The target is a YacL family protein from an uncultured Pseudoteredinibacter species.

Target sequence: MEYSISQNEQQQIAIDFSMGHEALGRWFNDELGSHIENINKLLETVLKIEAKESLQHQQQGREFRLLISDDEVEILANSLDMETELPENTELYESELRSACGLADFKDVLLEWRHFINTHGSN

Starting minibinder sequence: NPPPGLPPEKFEKLVNLLRIMLRGARRRGKSLREVYEDLMRWFREKYPEASEEQYERFRRIYEEYVRAQ

Backbone model:
Amino acid sequence: MEYSISQNEQQQIAIDFSMGHEALGRWFNDELGSHIENINKLLETVLKIEAKESLQHQQQGREFRLLISDDEVEILANSLDMETELPENTELYESELRSACGLADFKDVLLEWRHFINTHGSN
Amino acid sequence: NPPPGLPPEKFEKLVNLLRIMLRGARRRGKSLREVYEDLMRWFREKYPEASEEQYERFRRIYEEYVRAQ
Repeated sequence: MEYSISQNEQQQIAIDFSMGHEALGRWFNDELGSHIENINKLLETVLKIEAKESLQHQQQGREFRLLISDDEVEILANSLDMETELPENTELYESELRSACGLADFKDVLLEWRHFINTHGSN
Repeated sequence: NPPPGLPPEKFEKLVNLLRIMLRGARRRGKSLREVYEDLMRWFREKYPEASEEQYERFRRIYEEYVRAQ
């Protein structure tokens, strides 16, 4: 899973995934954001699930829902159930509504996101 | 007698869908207007109970995205 984290001229920090993970990128940028308290809390939850001290986690956002269970992470758009009703040639890709990755990969991205914010975000 | 409007939960799903489609269209360099107009045509067919206020909110969201370019 390839990605880059950068800061624009307005000091806004963003992640961009290079392959089919638009929903995950949007969730990081717009829903998790740079709120270090929320990042640390989520990281603690991820570690507990890895350690089998917790079974699953769900986090409802404004536009997306985060689901973690066992060794999988999913980002699901709140409008996901509308996809099957749209016309076939609709300008919409599945990766904009849904993204998934392994828990280990998600943890690595989350750690890098936190690191970038701690070193660039003036927290 | 105006239409009663969609339930809030369903309306917010359509707002979410519109935002996702506009952002995707922008990322791929597609016409925002064509994507919006196609989606609104489909919404009017599928959700005749939606209120004019709800359609006005869809329109404001579209205009916001166009202006942000």

Every structure here, and every gain, loss or lack of change in binding, is computed rather than measured.

## Design 1: K13R+N16H+R23K

On the binder's first helix, Lys13 pairs with target Asp81 and touches Met82, Asn16 hydrogen-bonds to target Glu63 and Ser79, and Arg23 pairs with target Glu63. What does K13R+N16H+R23K do?

It is predicted to impair binding severely. No reliable bound arrangement emerges, so there are no new contacts to inspect. Both positive charges survive, which casts suspicion on the ring at position 16, though the three mutations cannot be separated.

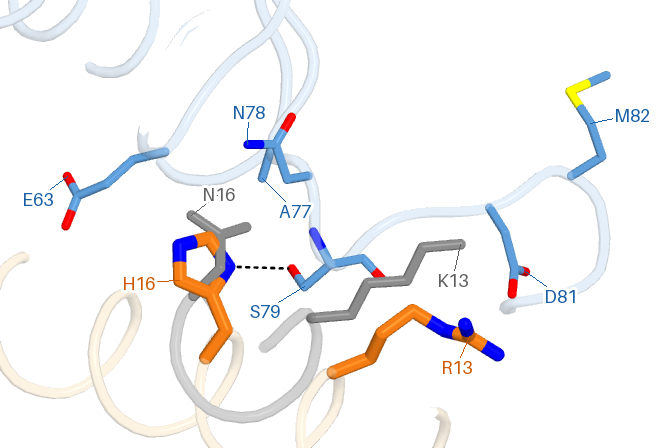
N16H and K13R, with old side chains in gray, new ones in orange, and target residues including Glu63, Ser79 and Asp81 in blue. The close-ups each come from a single predicted structure, whose polar contacts are dashed; the description keeps to bonds found in a majority of the models.

## Design 2: R23D

Binder Arg23 forms a salt bridge with target Glu63 but also lies against target Arg26, a like charge. What if R23D reverses its sign?

Predicted binding stays about the same, and the mutation is not kept. Asp23 forms a salt bridge with target Arg26 and gives up Glu63. With both charges on offer in this patch, the binder seems simply to trade partners.

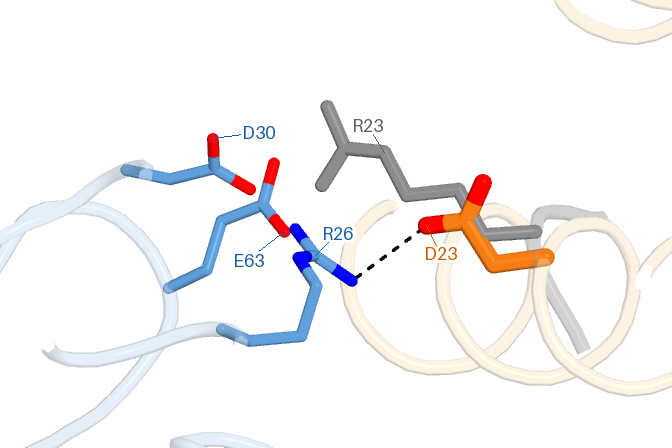
R23D beside target Arg26, Asp30 and Glu63.

## Design 3: I20F+R28E+V35I

Binder Ile20 rests on target Phe64, Glu96 and Leu97, Arg28 pairs with target Glu91 and Glu96, and Val35, on the second helix, touches target Glu91. How does I20F+R28E+V35I fare?

This design is expected to be a weaker binder than the start, and its position on the target is uncertain. Glu28 would plausibly repel the glutamates that arginine attracts, but the other mutations may contribute.

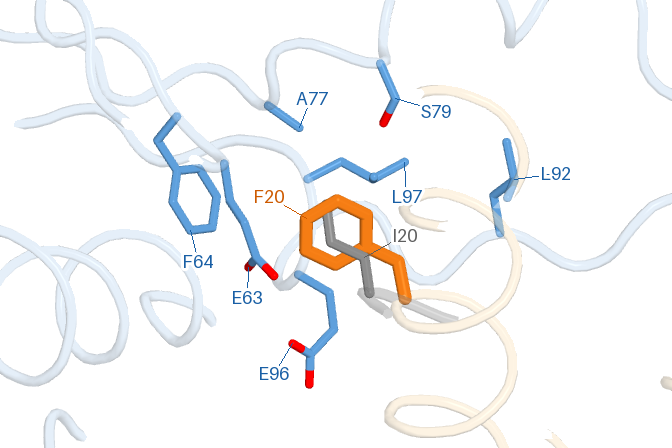
I20F among target Phe64, Glu96 and Leu97.

## Design 4: L17F+I20M+R27P

Along the binder's first helix, Leu17 touches target Leu86, Ile20 meets the target's Phe64 patch, and Arg27 reaches target Asp16 and Glu22. What follows from L17F+I20M+R27P?

The design is predicted to bind far worse and yields no trustworthy complex. Proline lacks the backbone hydrogen that a helix uses and cannot keep the salt bridge to Asp16, so it is a reasonable suspect, as are the two reshaped hydrophobic side chains.

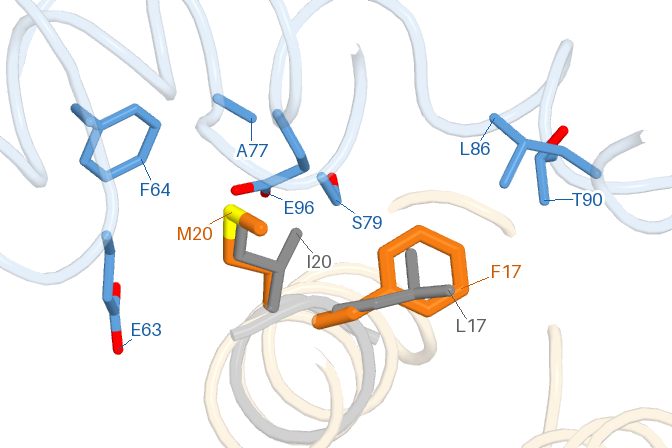
I20M and L17F near target Phe64, Leu86 and Glu96.

## Design 5: L17V+I20F+R28Y

Take binder Leu17 and Ile20 again, on the same target patches, along with Arg28, which lies against target Tyr93 while pairing with Glu91 and Glu96. Where does L17V+I20F+R28Y lead?

The combination is predicted to impair binding. Val17 still touches target Leu86, Phe20 adds target Ala77, and Tyr28 keeps Tyr93 but loses the salt bridges. Binder Asn16 also lets go of target Ser79. The lost polar contacts may outweigh the added packing.

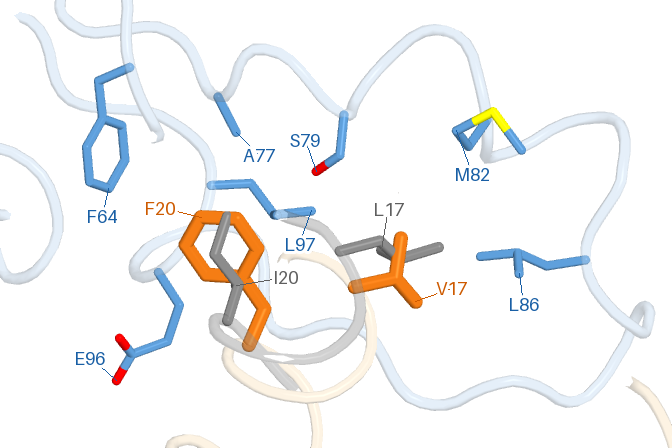
I20F and L17V with target Phe64, Ala77, Leu86 and Leu97.

## Design 6: N16R

Binder Asn16 hydrogen-bonds to the target backbone at Glu63 and Ser79, and to the Ser79 side chain. What does N16R do on its own?

The result is expected to be a much weaker binder, with no dependable placement on the target. Here a single mutation is responsible. A residue this close to the target's backbone probably has little room for a long, charged side chain.

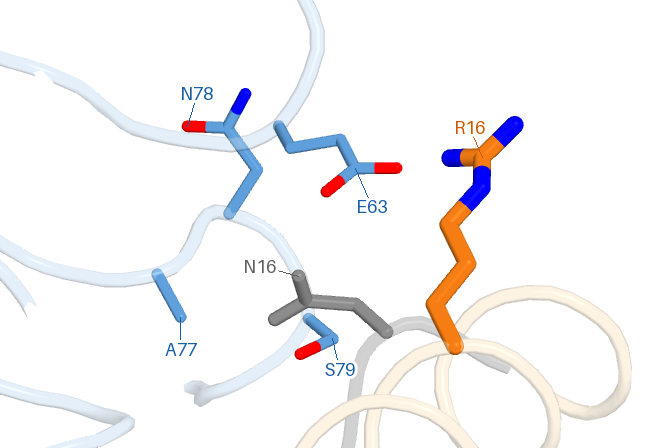
N16R facing target Glu63, Ala77, Asn78 and Ser79.

## Design 7: V35Q

Val35, on the binder's second helix, leans on target Glu91. How does the longer, polar side chain of V35Q compare?

It is predicted to bind worse. Gln35 hydrogen-bonds to the target backbone at Asn89 and Glu91 and touches Thr90, while binder Met21 loses Thr90 and binder Leu17 shifts off target Leu86. The new hydrogen bonds may not repay the disturbed packing and the cost of taking glutamine out of water.

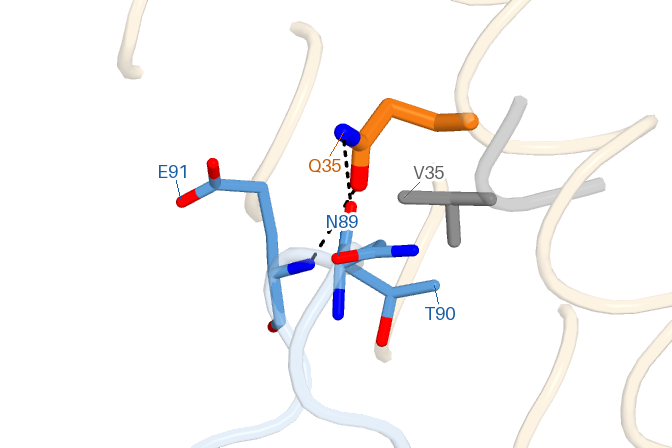
V35Q beside target Asn89, Thr90 and Glu91.

## Design 8: N16Y+I20L+L39I

Binder Asn16 holds target Glu63 and Ser79, Ile20 sits on the target's Phe64 patch, and Leu39, on the second helix, grazes target Leu86. What should we expect of N16Y+I20L+L39I?

These mutations are predicted to impair binding greatly, and no convincing complex forms. Crowding by Tyr16 would fit the arginine result, although this design does not isolate it.

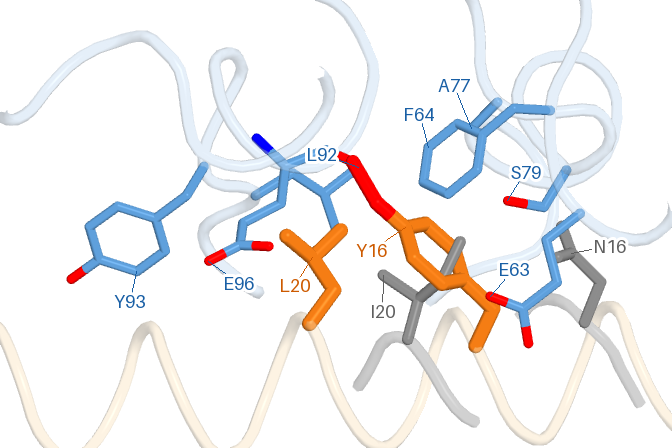
N16Y and I20L near target Glu63, Phe64 and Ser79.

## Design 9: K13L+D38Q+Y47L

Binder Lys13 pairs with target Asp81 and touches Met82. Asp38, on the binder's second helix, has no lasting partner, and its loop residue Tyr47 brushes target Met82 and Glu85. What comes of K13L+D38Q+Y47L?

The design is predicted to bind better and becomes the best design so far, with all three mutations carried forward. Leu13 lies against target Asn78, Ser79 and Met82, Gln38 hydrogen-bonds to target Asn89, and Leu47 makes no persistent contact. Binder Met21 also picks up target Asn89 and Tyr93. An exposed salt bridge can be worth less than snug packing, which may explain the gain, but no one mutation can claim it.

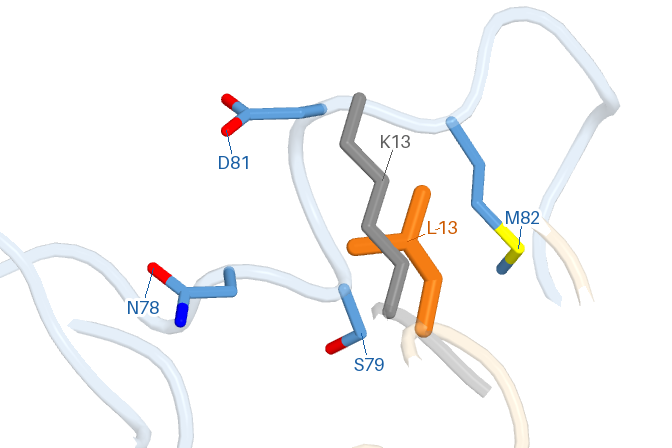
K13L with target Asn78, Ser79, Asp81 and Met82.

## Design 10: N16S

In this new background, binder Asn16 still hydrogen-bonds to target Glu63 and Ser79. What happens when N16S shortens it?

Binding is predicted to be essentially unchanged, and Asn16 stays. Ser16 touches Glu63 without those hydrogen bonds, while new ones involving backbone atoms link binder Leu13 and Leu17 to target Ser79. Asparagine's bonds thus appear replaceable when the substitute is small enough to let the helix stay close.

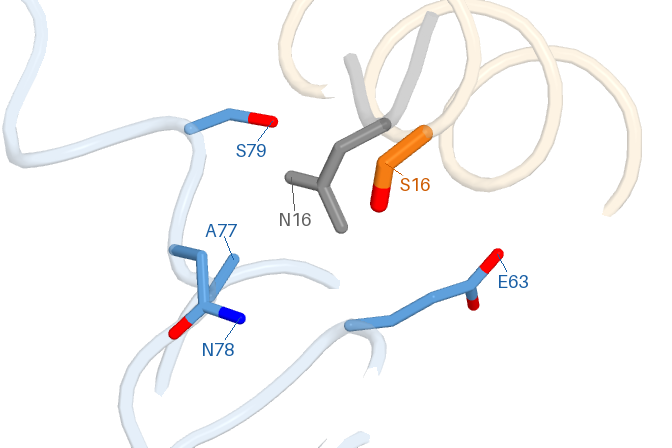
N16S opposite target Glu63, Asn78 and Ser79.

## Design 11: K30R

Lys30, in the loop between the binder's helices, now only skims target Tyr93. Does K30R change the picture?

The design is expected to bind about equally well and is not adopted. Arg30 settles against target Leu92 and Tyr93, while binder Trp42 loses target Thr84. Extra contact from a long, flexible side chain apparently brings little net benefit.

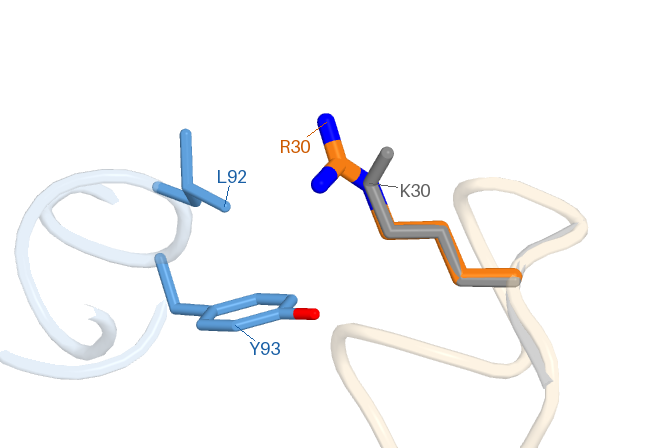
K30R next to target Leu92 and Tyr93.

## Design 12: L14W

Leu14, on the binder's first helix, touches target Met82. What does the large ring of L14W bring?

It makes little predicted difference, so Leu14 remains. Trp14 reaches target Thr84 as well as Met82, and binder Leu17 gains target Met82 and Leu86. However, binder Met21 and Gln38 both lose target Asn89, so gains on one stretch of the target's loop may cancel losses on another.

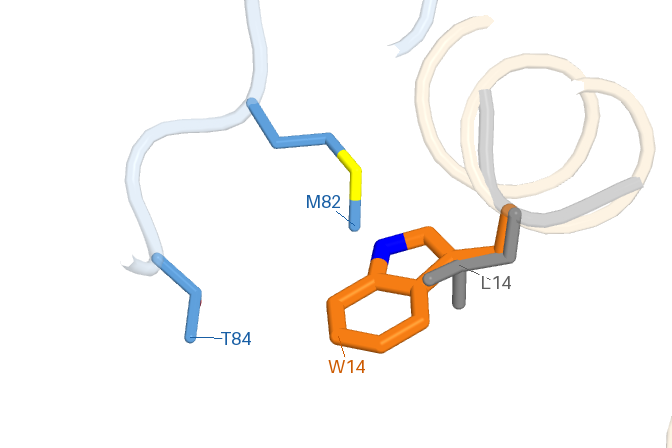
L14W alongside target Met82 and Thr84.

## Design 13: L17I

Binder Leu17 lies against target Ser79 and Pro87 in the best design so far. L17I keeps the same atoms and moves the branch point. Does that matter?

This mutation is predicted to impair binding sharply. Ile17 keeps Ser79 but exchanges Pro87 for target Met82, and binder Met21 and Gln38 lose target Asn89. Since L14W loses Asn89 without penalty, the contacts do not fully explain the drop. Branching next to the backbone may fit poorly here, and it is also less favorable in a helix.

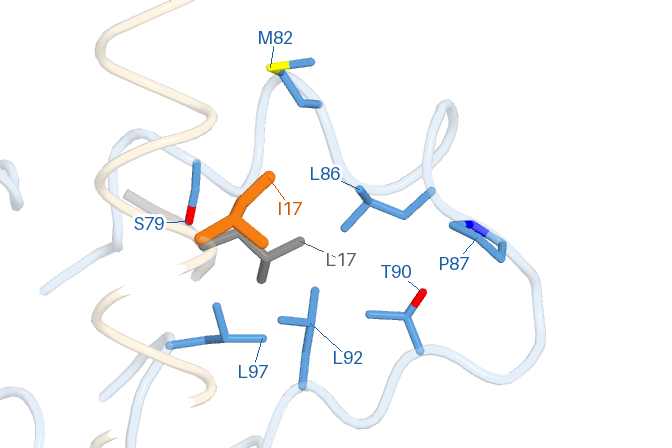
L17I among target Ser79, Met82, Leu86 and Pro87.

## Design 14: L13V+N16L+Q38Y

Binder Leu13 covers target Asn78, Ser79 and Met82, Asn16 hydrogen-bonds to target Glu63 and Ser79, and Gln38 to target Asn89. How does L13V+N16L+Q38Y turn out?

It is expected to be a far weaker binder. Val13 no longer reaches Asn78, Leu16 and Tyr38 touch Glu63 and Asn89 respectively without hydrogen bonds, and binder Ile20 loses target Phe64. Unlike serine, Leu16 may cover polar backbone groups while leaving them unsatisfied, though its share of the loss is unknown.

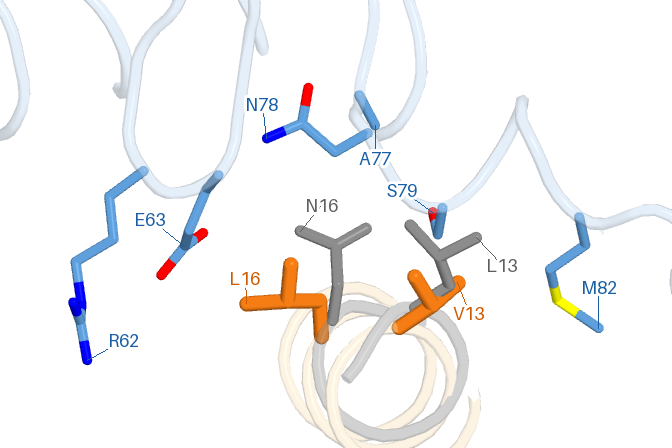
N16L and L13V near target Glu63, Asn78, Ser79 and Met82.

## Design 15: L13N+K30E+V35H

Binder Leu13 rests on target Asn78, Ser79 and Met82, while binder Lys30 and Val35 make only glancing contact with target Tyr93. What about L13N+K30E+V35H?

The design is predicted to bind much worse. Asn13 keeps leucine's neighbors, Glu30 finds no stable partner, and His35 hydrogen-bonds to Tyr93. Elsewhere, binder Met21 loses target Asn89 and Thr90, and binder Arg19 approaches the like charge of target Arg62. Less hydrophobic cover for Met82 and a new negative charge near an acidic part of the target could both contribute.

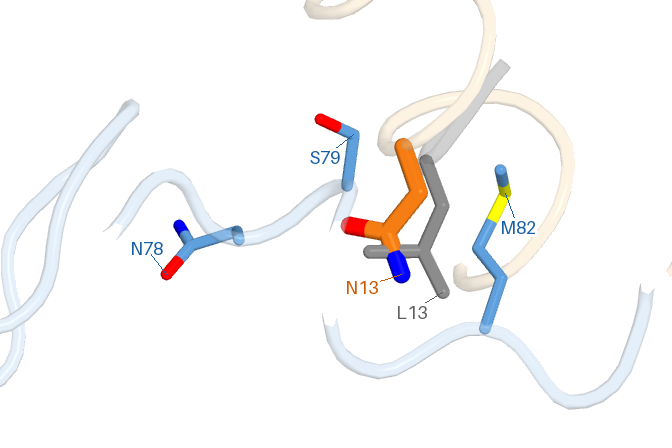
L13N with target Asn78, Ser79 and Met82.

## Design 16: K10I

Lys10, early in the binder's first helix, just reaches target Thr84. What if K10I makes it hydrophobic?

Predicted binding hardly moves, and the mutation is dropped. Ile10 has no consistent contact with the target, which suggests that this position lies outside the working interface.

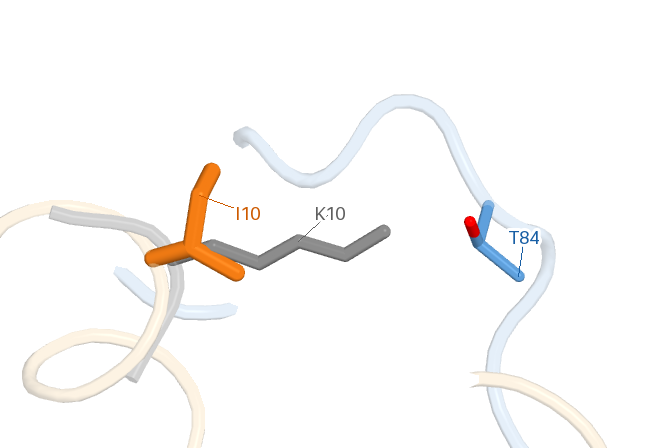
K10I near target Thr84.

## Design 17: K30H

Return to the binder's loop, where Lys30 grazes target Tyr93. How does K30H perform?

It is predicted to improve binding and joins the best design so far. His30 both lies against Tyr93 and hydrogen-bonds to it, and binder Arg28 adds packing against target Glu96. Arginine at position 30 also touches Tyr93, without a gain, so the likely advantage is a compact ring that adds a hydrogen bond and has less flexibility to lose.

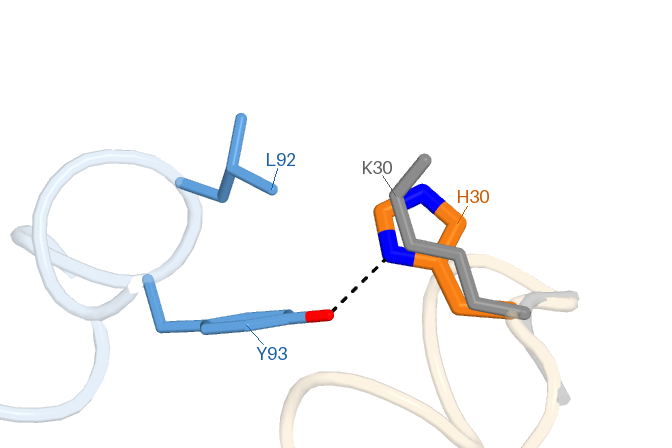
K30H beside target Leu92 and Tyr93.

## Design 18: I20L

Binder Ile20 spans target Phe64, Glu96 and Leu97. With His30 in place, what does I20L do alone?

The design is expected to be a weaker binder, so Ile20 stays. Leu20 keeps only Leu97, and binder Arg28 loses its packing against Glu96. Isoleucine's shape seems to suit this patch, the reverse of the preference at binder position 17.

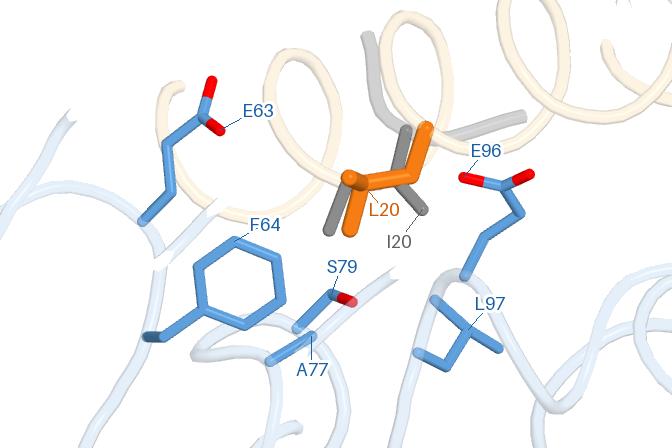
I20L among target Phe64, Glu96 and Leu97.

## Design 19: K10M

Binder Lys10 still makes only faint contact with target Thr84. What does the unbranched, uncharged side chain of K10M do?

It is predicted to leave binding much as it is, and Lys10 is retained. Met10 brushes Thr84 just as lightly, which, together with K10I, suggests that little depends on this side chain.

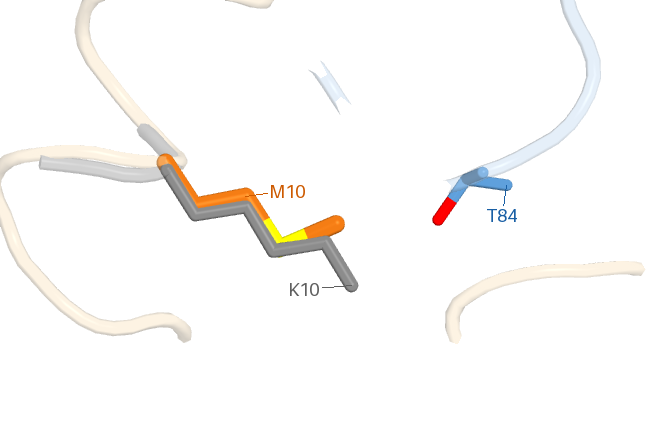
K10M near target Thr84.

## What the target wants

The best design overall is design 17, which carries K13L+K30H+D38Q+Y47L and is predicted to bind far better than the start.

Final sequence: NPPPGLPPEKFELLVNLLRIMLRGARRRGHSLREVYEQLMRWFREKLPEASEEQYERFRRIYEEYVRAQ

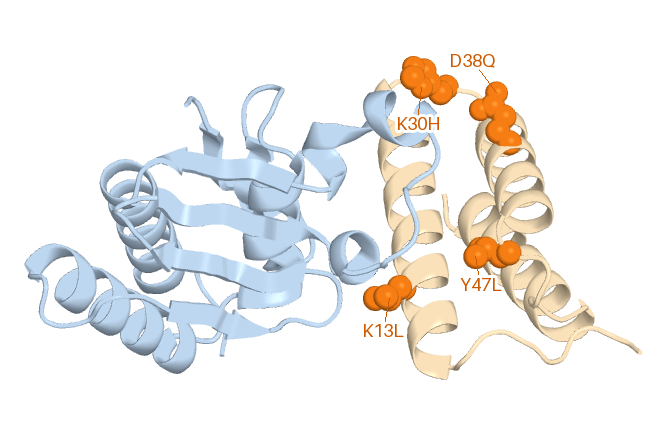
The final complex, with the target in pale blue, the binder in pale orange, and the side chains that differ from the start as orange spheres.

The predictions favor a first helix with precisely shaped hydrophobic side chains: Leu17 against target Ser79 and Pro87, and Ile20 across target Phe64, Glu96 and Leu97. Binder position 16 needs a small polar residue, asparagine or serine, close to the target's backbone. In the binder's loop, they favor histidine at 30, touching and hydrogen-bonding to target Tyr93.

Binder Leu13 near target Met82 and Gln38 at target Asn89 belong to a favored combination with Leu47, though their separate worth is unknown. Binder Met21 and Trp42, never mutated, cover much of the target's surface from Thr84 to Tyr93, while binder Arg27 and Arg28 supply positive charge to target Glu96. Binder positions 10, 14 and 23 tolerate the single mutations tried.

The predictions argue against bulky residues at binder position 16, swapping leucine and isoleucine at 17 or 20, and glutamine at 35. Less certainly, since they appear only in combinations, they disfavor leucine at 16, proline at 27 and glutamate at 28 or 30. Above all, they favor keeping the close fit of the first helix over simply adding contacts.